# Shaping a minibinder against GreA

The target is the bacterial transcription elongation factor GreA: MAEEKKYLTKEGLEKLKNELQDLKNKRREISGRIEEALKLGDLSENAEYHEAKDEQGLNEARIRELEEILSNAVVIHSELGKKKYVCVEVGCTIEVKIDGSSKKYTIVGPSEANPAQGLISNESPIGQAFLGKKIGEAVDVEAPAGKIKYKILSIE

The starting design is a minibinder of 68 residues: MKLTKKEKERERLRKLISEVYDRIKELDEDEFLDKEGLIDALMRAKNNGEATEEEVIEAFEKFLKKLQ

Predicted complex (target, then binder):
Amino acid sequence: MAEEKKYLTKEGLEKLKNELQDLKNKRREISGRIEEALKLGDLSENAEYHEAKDEQGLNEARIRELEEILSNAVVIHSELGKKKYVCVEVGCTIEVKIDGSSKKYTIVGPSEANPAQGLISNESPIGQAFLGKKIGEAVDVEAPAGKIKYKILSIE
Amino acid sequence: MKLTKKEKERERLRKLISEVYDRIKELDEDEFLDKEGLIDALMRAKNNGEATEEEVIEAFEKFLKKLQ
């Protein structure tokens, strides 16, 4: 069976639905910018045209991604992560040391992922590297820009 | 200042773009994006020298009639 489930908390689901709605509302704004840029005529040197087309491409790609995620969503209870002090599991919040500072990450399903807010997909390289690890373990993550080393300080 | 032939064509093209956008805004979102892609293709052809402004104007006029 080729079914791919996307695990979400209730909060995560609502967040993605709100993002999808915001992106759909943004369609009209982006198209209006394209219309006005086209009226200027010279597309080669029209920065607004190129920026709007780039934004349109990103906007539509994200909409498509969110629609796929929401169609395959499985809601999980947030309380599943409360047994996390043994090892890192989906639903855990971990504190990690990274080169002189600390950060908190919460391991979530791919549909809830938001690295800027510390929500790390269990399917991402960084999420996979943390799963199953215990307090005090060092984790090396390979990223396009190079290796990043973390140390797990706590698991909540 | 009097308008040259090129300036009259450019003004006509601007009006056609506005008219086409007004008409496709009434379509569902998927069809709107498809038609916007056609508008974009025409304007790129003009910009790249693959079509003259007059040819693009004529194409937009046909496109607008088809949307009726």

The site spans two target helices and their connecting loop. One helix carries Arg27, Arg28, Ser31, Ile34, Glu35, Leu38 and Lys39, the loop includes Gly41 to Ser44, and the other helix carries Tyr49, Lys53, Gln56 and Glu60. The binder meets this surface with its first and second helices.

All structures and binding outcomes here are computed, not measured. Each mutant is made from the incumbent, the best design so far, and compared with it. Replacements are always in the binder.

## 1. p.Ser18Arg/p.Glu36Phe/p.Lys46Tyr

What do three bulkier residues do, where Ser18 hydrogen-bonds to target Lys39, Glu36 bonds to target Ser31 and Gln56, and Lys46 has no regular partner?

Predicted binding is greatly reduced, and no reliable complex emerges. Phenylalanine cannot make the hydrogen bonds of Glu36, a plausible cause, though the other replacements may contribute.

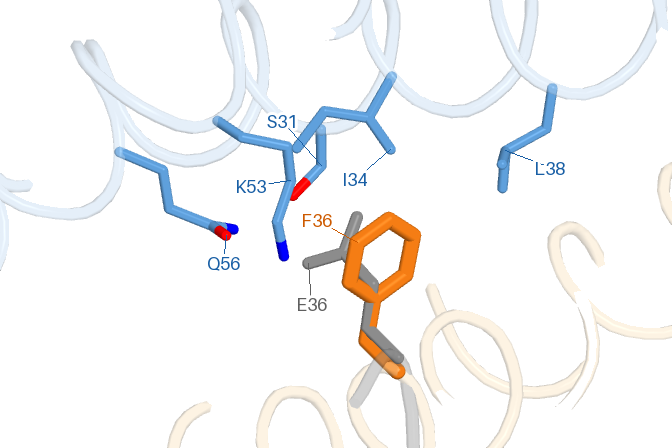
Overlay of p.Glu36Phe on the incumbent's pose, with the old side chain gray, the new one orange, and target Ser31, Ile34, Leu38, Lys53 and Gln56 blue. Each close-up shows one of several predicted models, with close polar atoms joined by dashes; a bond that most other predictions lack is treated as absent in the text.

## 2. p.Arg14Ala/p.Asn47His

What follows from replacing Arg14, which lies against target Lys39 and bonds to its backbone, together with Asn47, which hydrogen-bonds to target Leu43 and Ser44?

The mutant ranks far lower, and its placement is uncertain. Both old residues hold the target's backbone near the loop, so this end of the interface may lose two anchors at once.

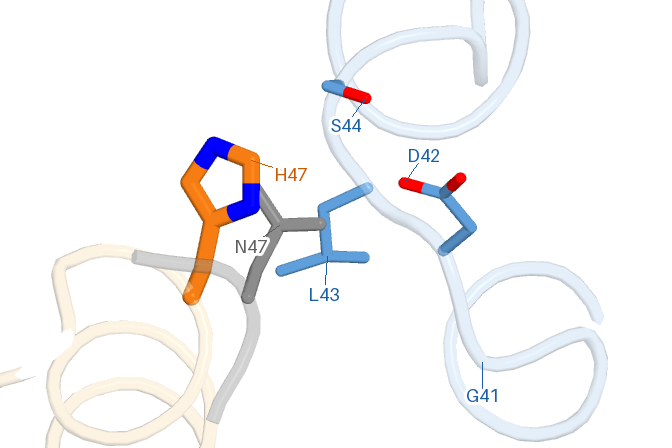
p.Asn47His beside target Gly41, Asp42, Leu43 and Ser44.

## 3. p.Arg14Ala/p.Glu29Phe/p.Asp40Asn

How does the binder fare without three charges: Arg14 at target Lys39, Glu29 against target Arg27 and salt-bridged to Arg28, and Asp40 hydrogen-bonded to target Tyr49?

It is strongly disfavored by the calculation, which finds no dependable pose. Losing an acid beside two arginines could be costly, but so could shortening Arg14.

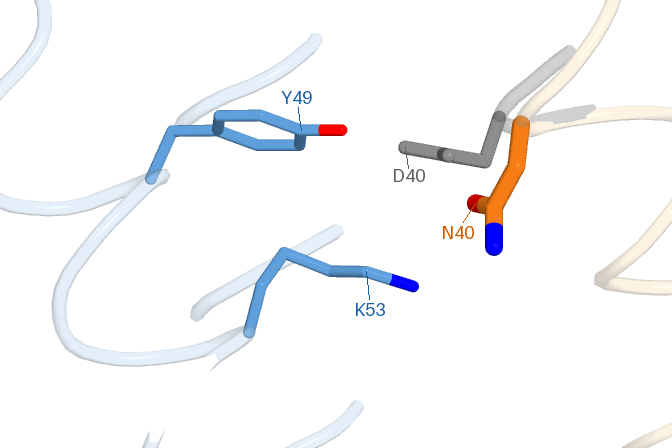
p.Asp40Asn overlaid on the incumbent's pose, near target Tyr49 and Lys53.

## 4. p.Lys25Ala/p.Asp40Phe

What if nonpolar residues replace Lys25, salt-bridged to target Glu35, and Asp40, bonded to target Tyr49?

Predicted binding is essentially unchanged, and the incumbent stays. Phe40 rests against target Ile34, Leu38 and Lys53, and the Ala25 backbone bonds to target Arg28. Binder Asp22 no longer sits near the like charge of target Glu35, but binder Arg44 loses its bond to target Tyr49 and approaches the positive Lys53. New packing may offset the polar losses.

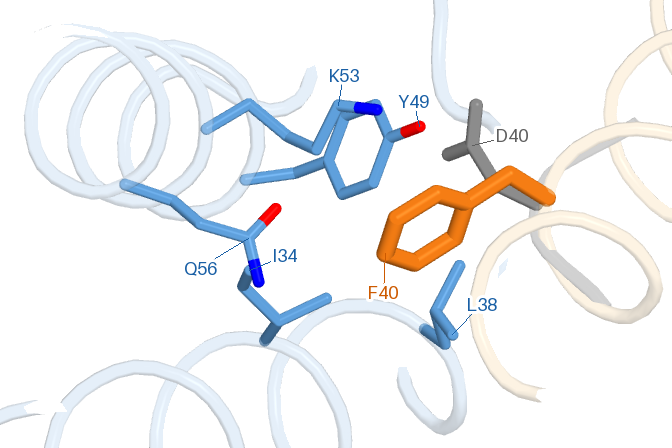
p.Asp40Phe among target Ile34, Leu38, Tyr49, Lys53 and Gln56.

## 5. p.Arg14Ala/p.Glu36Asp/p.Arg44Lys

What comes of shortening Arg14 at target Lys39, Glu36 at target Ser31 and Gln56, and Arg44, which hydrogen-bonds to target Tyr49?

This is a much poorer predicted binder, with no trustworthy placement. Aspartate keeps the charge of Glu36 but may not reach both partners. Its effect cannot be separated from those of the other two replacements.

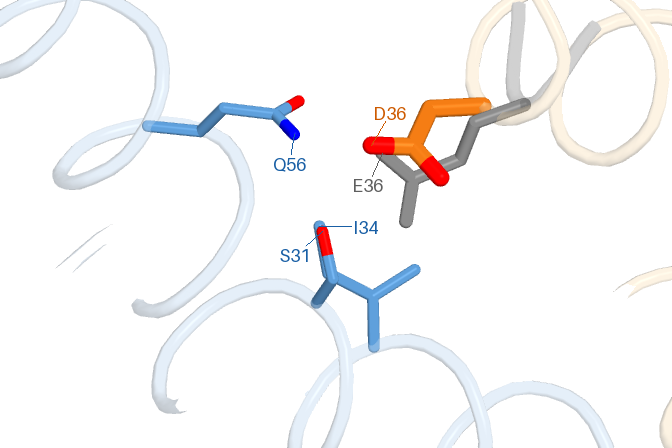
p.Glu36Asp overlaid on the incumbent's pose, with target Ser31, Ile34 and Gln56.

## 6. p.Val20Ile/p.Glu36Leu/p.Arg44Glu

What happens when Val20, with no lasting target contact, grows, Glu36 at target Ser31 and Gln56 turns nonpolar, and Arg44 at target Tyr49 reverses charge?

Predicted binding is sharply reduced, and the complex is too uncertain to read. Leucine offers no side-chain hydrogen bonds, which again casts suspicion on position 36.

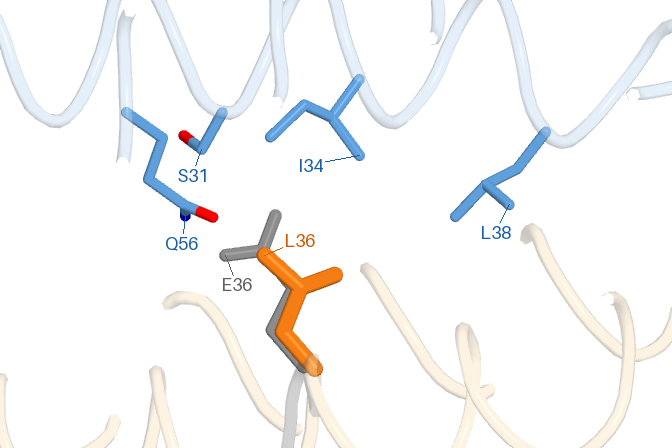
p.Glu36Leu with target Ser31, Ile34, Leu38 and Gln56.

## 7. p.Glu36Ile/p.Arg44Glu

With Val20 left alone, how does isoleucine serve in place of Glu36 at target Ser31 and Gln56, alongside the same reversal at target Tyr49?

The pair ranks far lower and yields no credible pose. Isoleucine lacks the polar tip and, being branched near the backbone, suits a helix less well. The charge reversal is not tested separately.

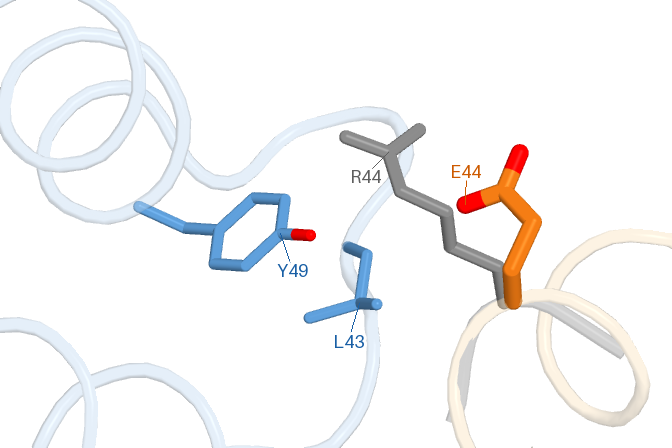
p.Arg44Glu overlaid on the incumbent's pose, beside target Leu43 and Tyr49.

## 8. p.Leu33Ser/p.Asp40Asn/p.Asn47Arg

What is the effect of changing Leu33, which grazes target Arg27, Gln56 and Glu60, Asp40, bonded to target Tyr49, and Asn47, bonded to the target loop?

The calculation strongly disfavors the mutant and cannot place it reliably. Arginine may be too long for the close backbone bonds of Asn47, and serine may weaken the binder's helix.

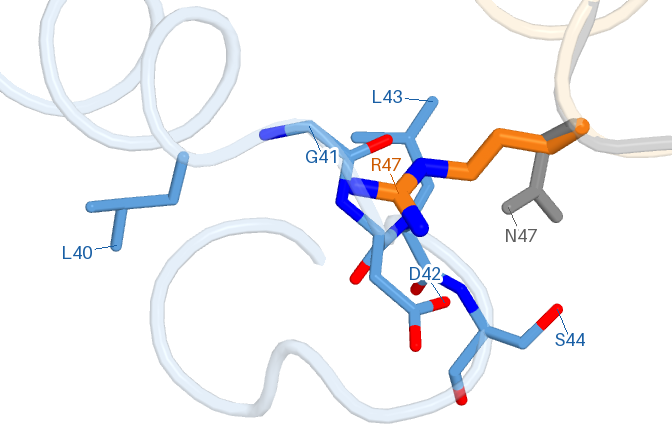
p.Asn47Arg overlaid on the incumbent's pose, along target Leu40 to Ser44.

## 9. p.Glu36Gln/p.Arg44Leu

What if Glu36, bonded to target Ser31 and Gln56, becomes a neutral amide while Arg44, bonded to target Tyr49, becomes leucine?

Predicted binding is about unchanged, so the starting design remains the incumbent. Gln36 hydrogen-bonds to target Lys53 and Gln56. Leu44 only brushes target Leu43, against which binder Asn47 no longer packs. This suggests that length and hydrogen bonding matter more than charge at position 36, and that Arg44 is dispensable.

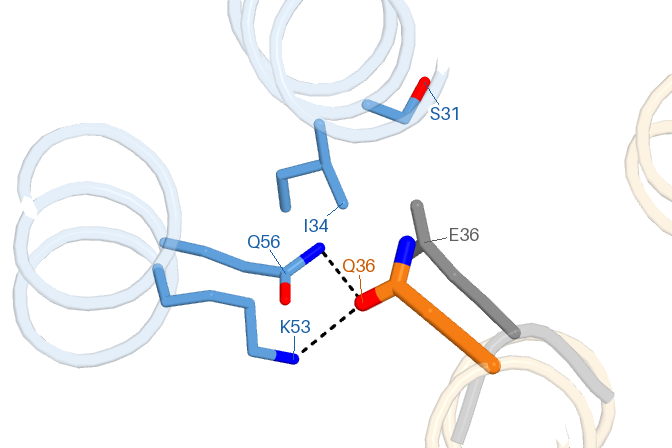
p.Glu36Gln with target Ser31, Ile34, Lys53 and Gln56.

## 10. p.Lys35Tyr/p.Glu36Ile/p.Asp40Gln

How does the second helix respond to replacing Lys35, with no regular target partner, Glu36 at target Ser31 and Gln56, and Asp40 at target Tyr49?

The result is a far poorer predicted binder without a settled pose. It shares p.Glu36Ile with mutant 7, which fits a need for hydrogen bonding there without proving it.

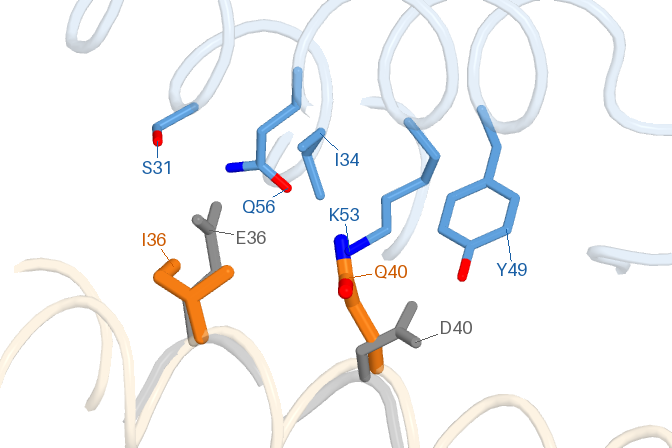
p.Glu36Ile/p.Asp40Gln overlaid on the incumbent's pose, with target Ser31, Ile34, Tyr49, Lys53 and Gln56.

## 11. p.Asp40Met/p.Arg44Lys

What happens when Asp40 and Arg44, both hydrogen-bonded to target Tyr49, become methionine and lysine?

Predicted binding is improved, and this mutant becomes the incumbent. Met40 lies against target Ile34 and Tyr49, Lys44 just grazes target Leu43, and binder Asp22 is no longer close to target Glu35. A flexible nonpolar chain probably suits this partly hydrophobic patch, although neither replacement is tested alone.

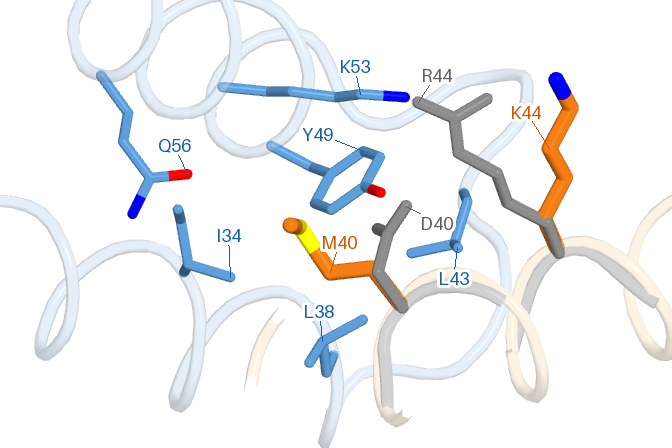
p.Asp40Met/p.Arg44Lys with target Ile34, Leu38, Leu43, Tyr49, Lys53 and Gln56.

## 12. p.Glu29Asp

What does removing one methylene do to Glu29, which leans on target Arg27 and forms a salt bridge with target Arg28?

The mutant ranks higher and is carried forward. Asp29 now bridges to both arginines. Binder Asp30 also pairs with target Arg27, and the backbone of binder Leu27 bonds to target Arg28. Farther away, binder Met40 loses its packing against target Tyr49, and binder Asn47 trades a bond to the target's Leu43 backbone for one to Ser44. This single replacement earns the credit, probably because the shorter acid lets its neighbors engage the arginines too.

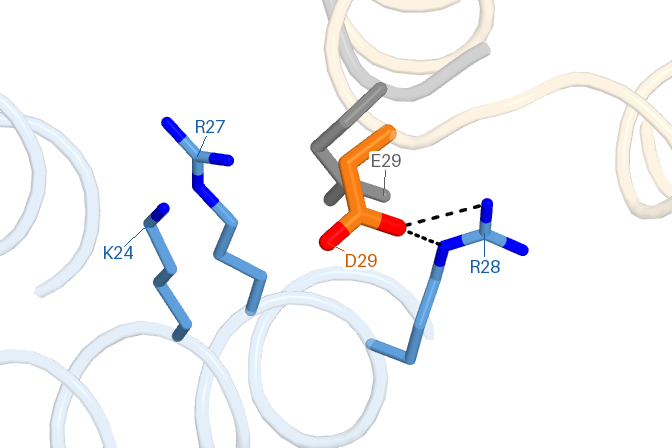
p.Glu29Asp beside target Lys24, Arg27 and Arg28.

## 13. p.Arg10Lys/p.Asp28Pro/p.Lys44Glu

What results from replacing Arg10 and Asp28, in light contact with target Leu40 and Arg28 respectively, and Lys44, near the like charge of target Lys53?

This is a better predicted binder, and all three replacements enter the incumbent. Glu44 forms a salt bridge with target Lys53 and both packs against and hydrogen-bonds to target Tyr49. Binder Met40 gains packing against the same two residues. Lys10 has no steady partner, and Pro28 still only skims target Arg28.

Turning repulsion into attraction is the likeliest explanation, though proline may also stiffen the binder's loop. Glu44 also appears in mutants 6 and 7, so their outcomes may reflect the loss of Glu36, or the acidic Asp40 still nearby.

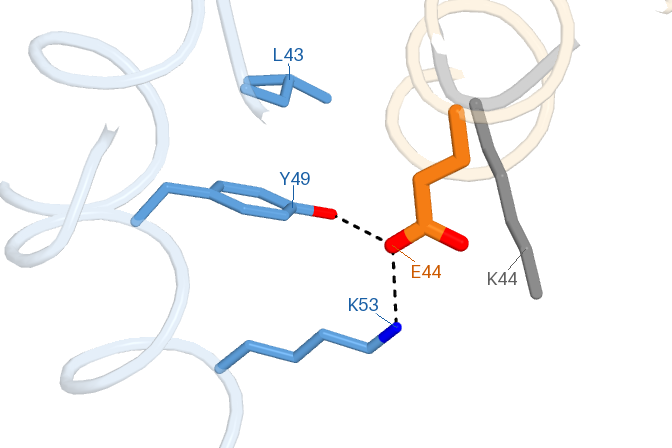
p.Lys44Glu with target Leu43, Tyr49 and Lys53.

## 14. p.Arg14Asn/p.Lys46Leu

What if neutral residues replace Arg14, resting on target Lys39, and Lys46, in faint contact with target Gly41?

Predicted binding is greatly reduced, and the binder shifts position. Neither new residue holds a target contact. Binder Asp30 loses its salt bridge to target Arg27, and binder Asn47 its bond to the target's Ser44 backbone. The long Arg14 side chain may help keep the whole interface aligned.

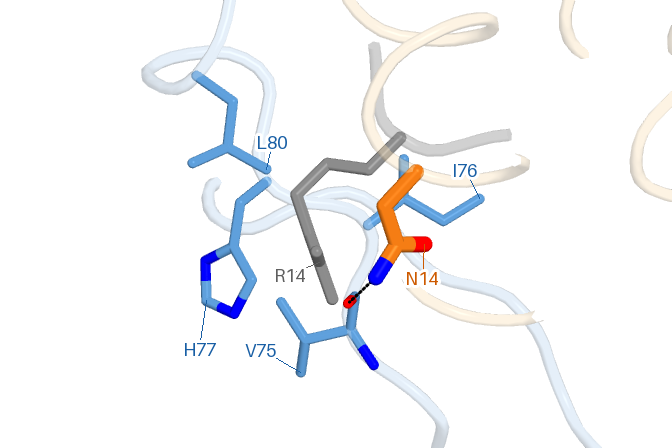
p.Arg14Asn with the incumbent overlaid on the mutant's pose, showing target Val75, Ile76, His77 and Leu80.

## 15. p.Phe32His/p.Asn47His

How do histidines compare with Phe32, packed against target Arg28 and Ser31, and Asn47, bonded to the backbone of target Leu43 and Ser44?

The mutant ranks far lower. His32 hydrogen-bonds to target Ser31, while His47 touches the loop without bonding to it. Binder Leu33 gains contact with target Glu60, but the links from binder Leu27 and Asp30 to the target arginines disappear, as does the packing of binder Glu44 against target Tyr49. Simple contact seems a poor substitute for the bonds of Asn47, though losing Phe32 may matter as well.

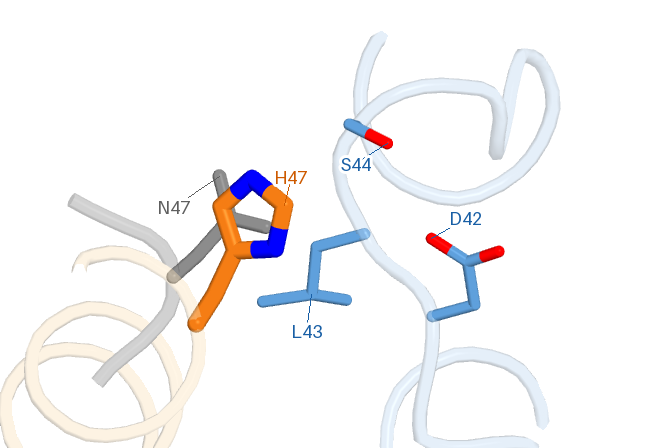
p.Asn47His beside target Asp42, Leu43 and Ser44.

## 16. p.Ile17Trp

What does a large aromatic ring do in place of Ile17, which nestles against target Leu38 and Lys39?

It is strongly disfavored by the calculation, leaving no convincing complex. This replacement alone is responsible, probably because tryptophan is too bulky for the space between the helices.

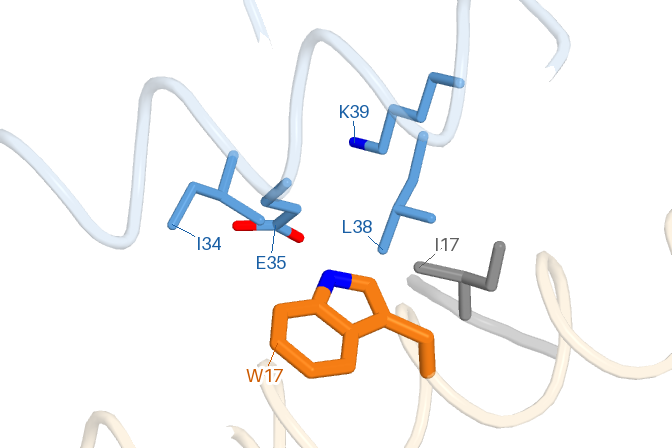
p.Ile17Trp with target Ile34, Glu35, Leu38 and Lys39.

## 17. p.Asp29Gln/p.Lys46Arg

What happens when Asp29, salt-bridged to target Arg27 and Arg28, becomes glutamine, and Lys46, just reaching target Gly41, becomes arginine?

Predicted binding is reduced. Gln29 touches target Arg27 and hydrogen-bonds to target Glu60, Arg46 bonds to the target's Gly41 backbone, and binder Leu33 and Met40 add packing. However, both salt bridges from position 29 vanish, along with contacts from binder Leu27, Asp30 and Phe32 to the arginines. That network appears to be worth more than the new contacts.

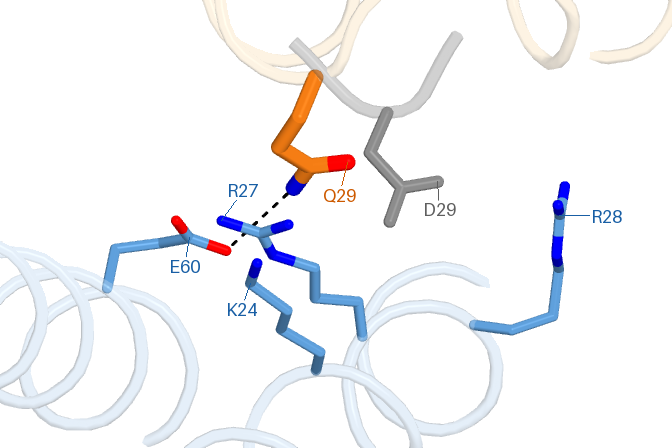
p.Asp29Gln with target Lys24, Arg27, Arg28 and Glu60.

## 18. p.Leu27Ile/p.Pro28Val/p.Asn47Asp

What follows from changing Leu27, whose backbone bonds to target Arg28, Pro28, which brushes that arginine, and Asn47, bonded to the target loop?

The mutant is a much poorer predicted binder, with no reliable placement. Aspartate resembles asparagine in shape but lacks its hydrogen-bond donor. The two β-branched residues might also distort the binder's loop.

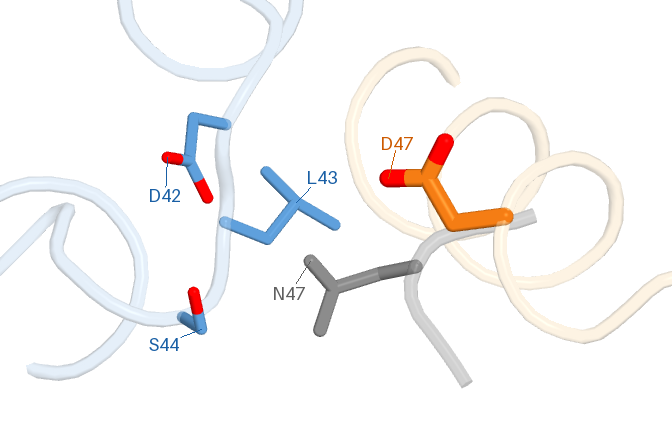
p.Asn47Asp overlaid on the incumbent's pose, near target Asp42, Leu43 and Ser44.

## 19. p.Arg14Leu/p.Tyr21Val/p.Lys46Thr

How do smaller residues fare in place of Arg14 on target Lys39, Tyr21 on target Glu35 and Leu38, and Lys46 at the edge of target Gly41?

The design ranks far lower, and its pose is unresolved. Trimming Arg14 and Tyr21 plausibly strips much of the first helix's packing surface, though their shares are unknown.

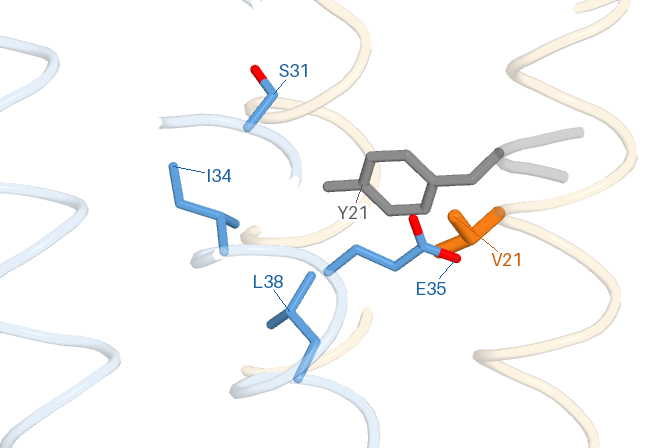
p.Tyr21Val overlaid on the incumbent's pose, with target Ser31, Ile34, Glu35 and Leu38.

## What GreA wants from a binder

The best design is mutant 13, which carries p.Arg10Lys/p.Asp28Pro/p.Glu29Asp/p.Asp40Met/p.Arg44Glu relative to the start. It ranks far higher than the starting design, and its interface is predicted with confidence.

Its sequence is: MKLTKKEKEKERLRKLISEVYDRIKELPDDEFLDKEGLIMALMEAKNNGEATEEEVIEAFEKFLKKLQ

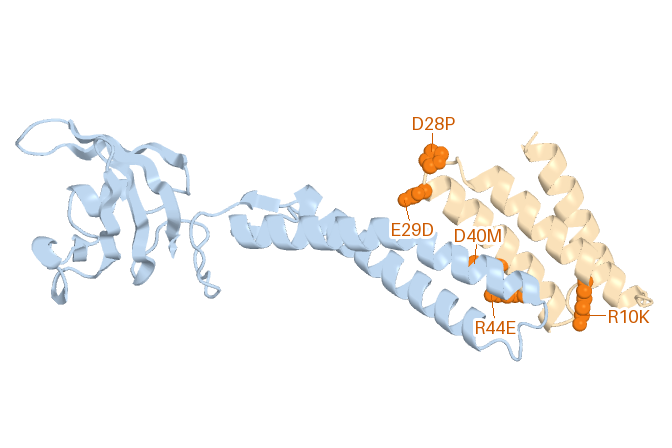
The whole final complex, with the target pale blue, the binder pale orange, and side chains that differ from the start as orange spheres.

The predictions favor acids facing the target's basic residues. The clearest case is a short acid at binder position 29, supported by Asp30 and the Leu27 backbone, opposite target Arg27 and Arg28. They also favor nonpolar Met40 against target Ile34, Tyr49 and Lys53, with Glu44 engaging the last two, although both arrive with other replacements.

The favored designs keep a long hydrogen-bonding side chain at binder position 36, facing target Ser31 and Gln56, and the small amide of Asn47 on the target loop's backbone. Binder Arg14, Ile17, Tyr21 and Met43 pack around target Leu38 and Lys39, while binder Phe32 covers target Arg28 and Ser31.

The predictions directly disfavor tryptophan at binder position 17. On the weaker evidence of combined replacements, they also argue against a nonpolar or shortened residue at 36, a neutral residue at 29, and giving up Arg14 or Asn47.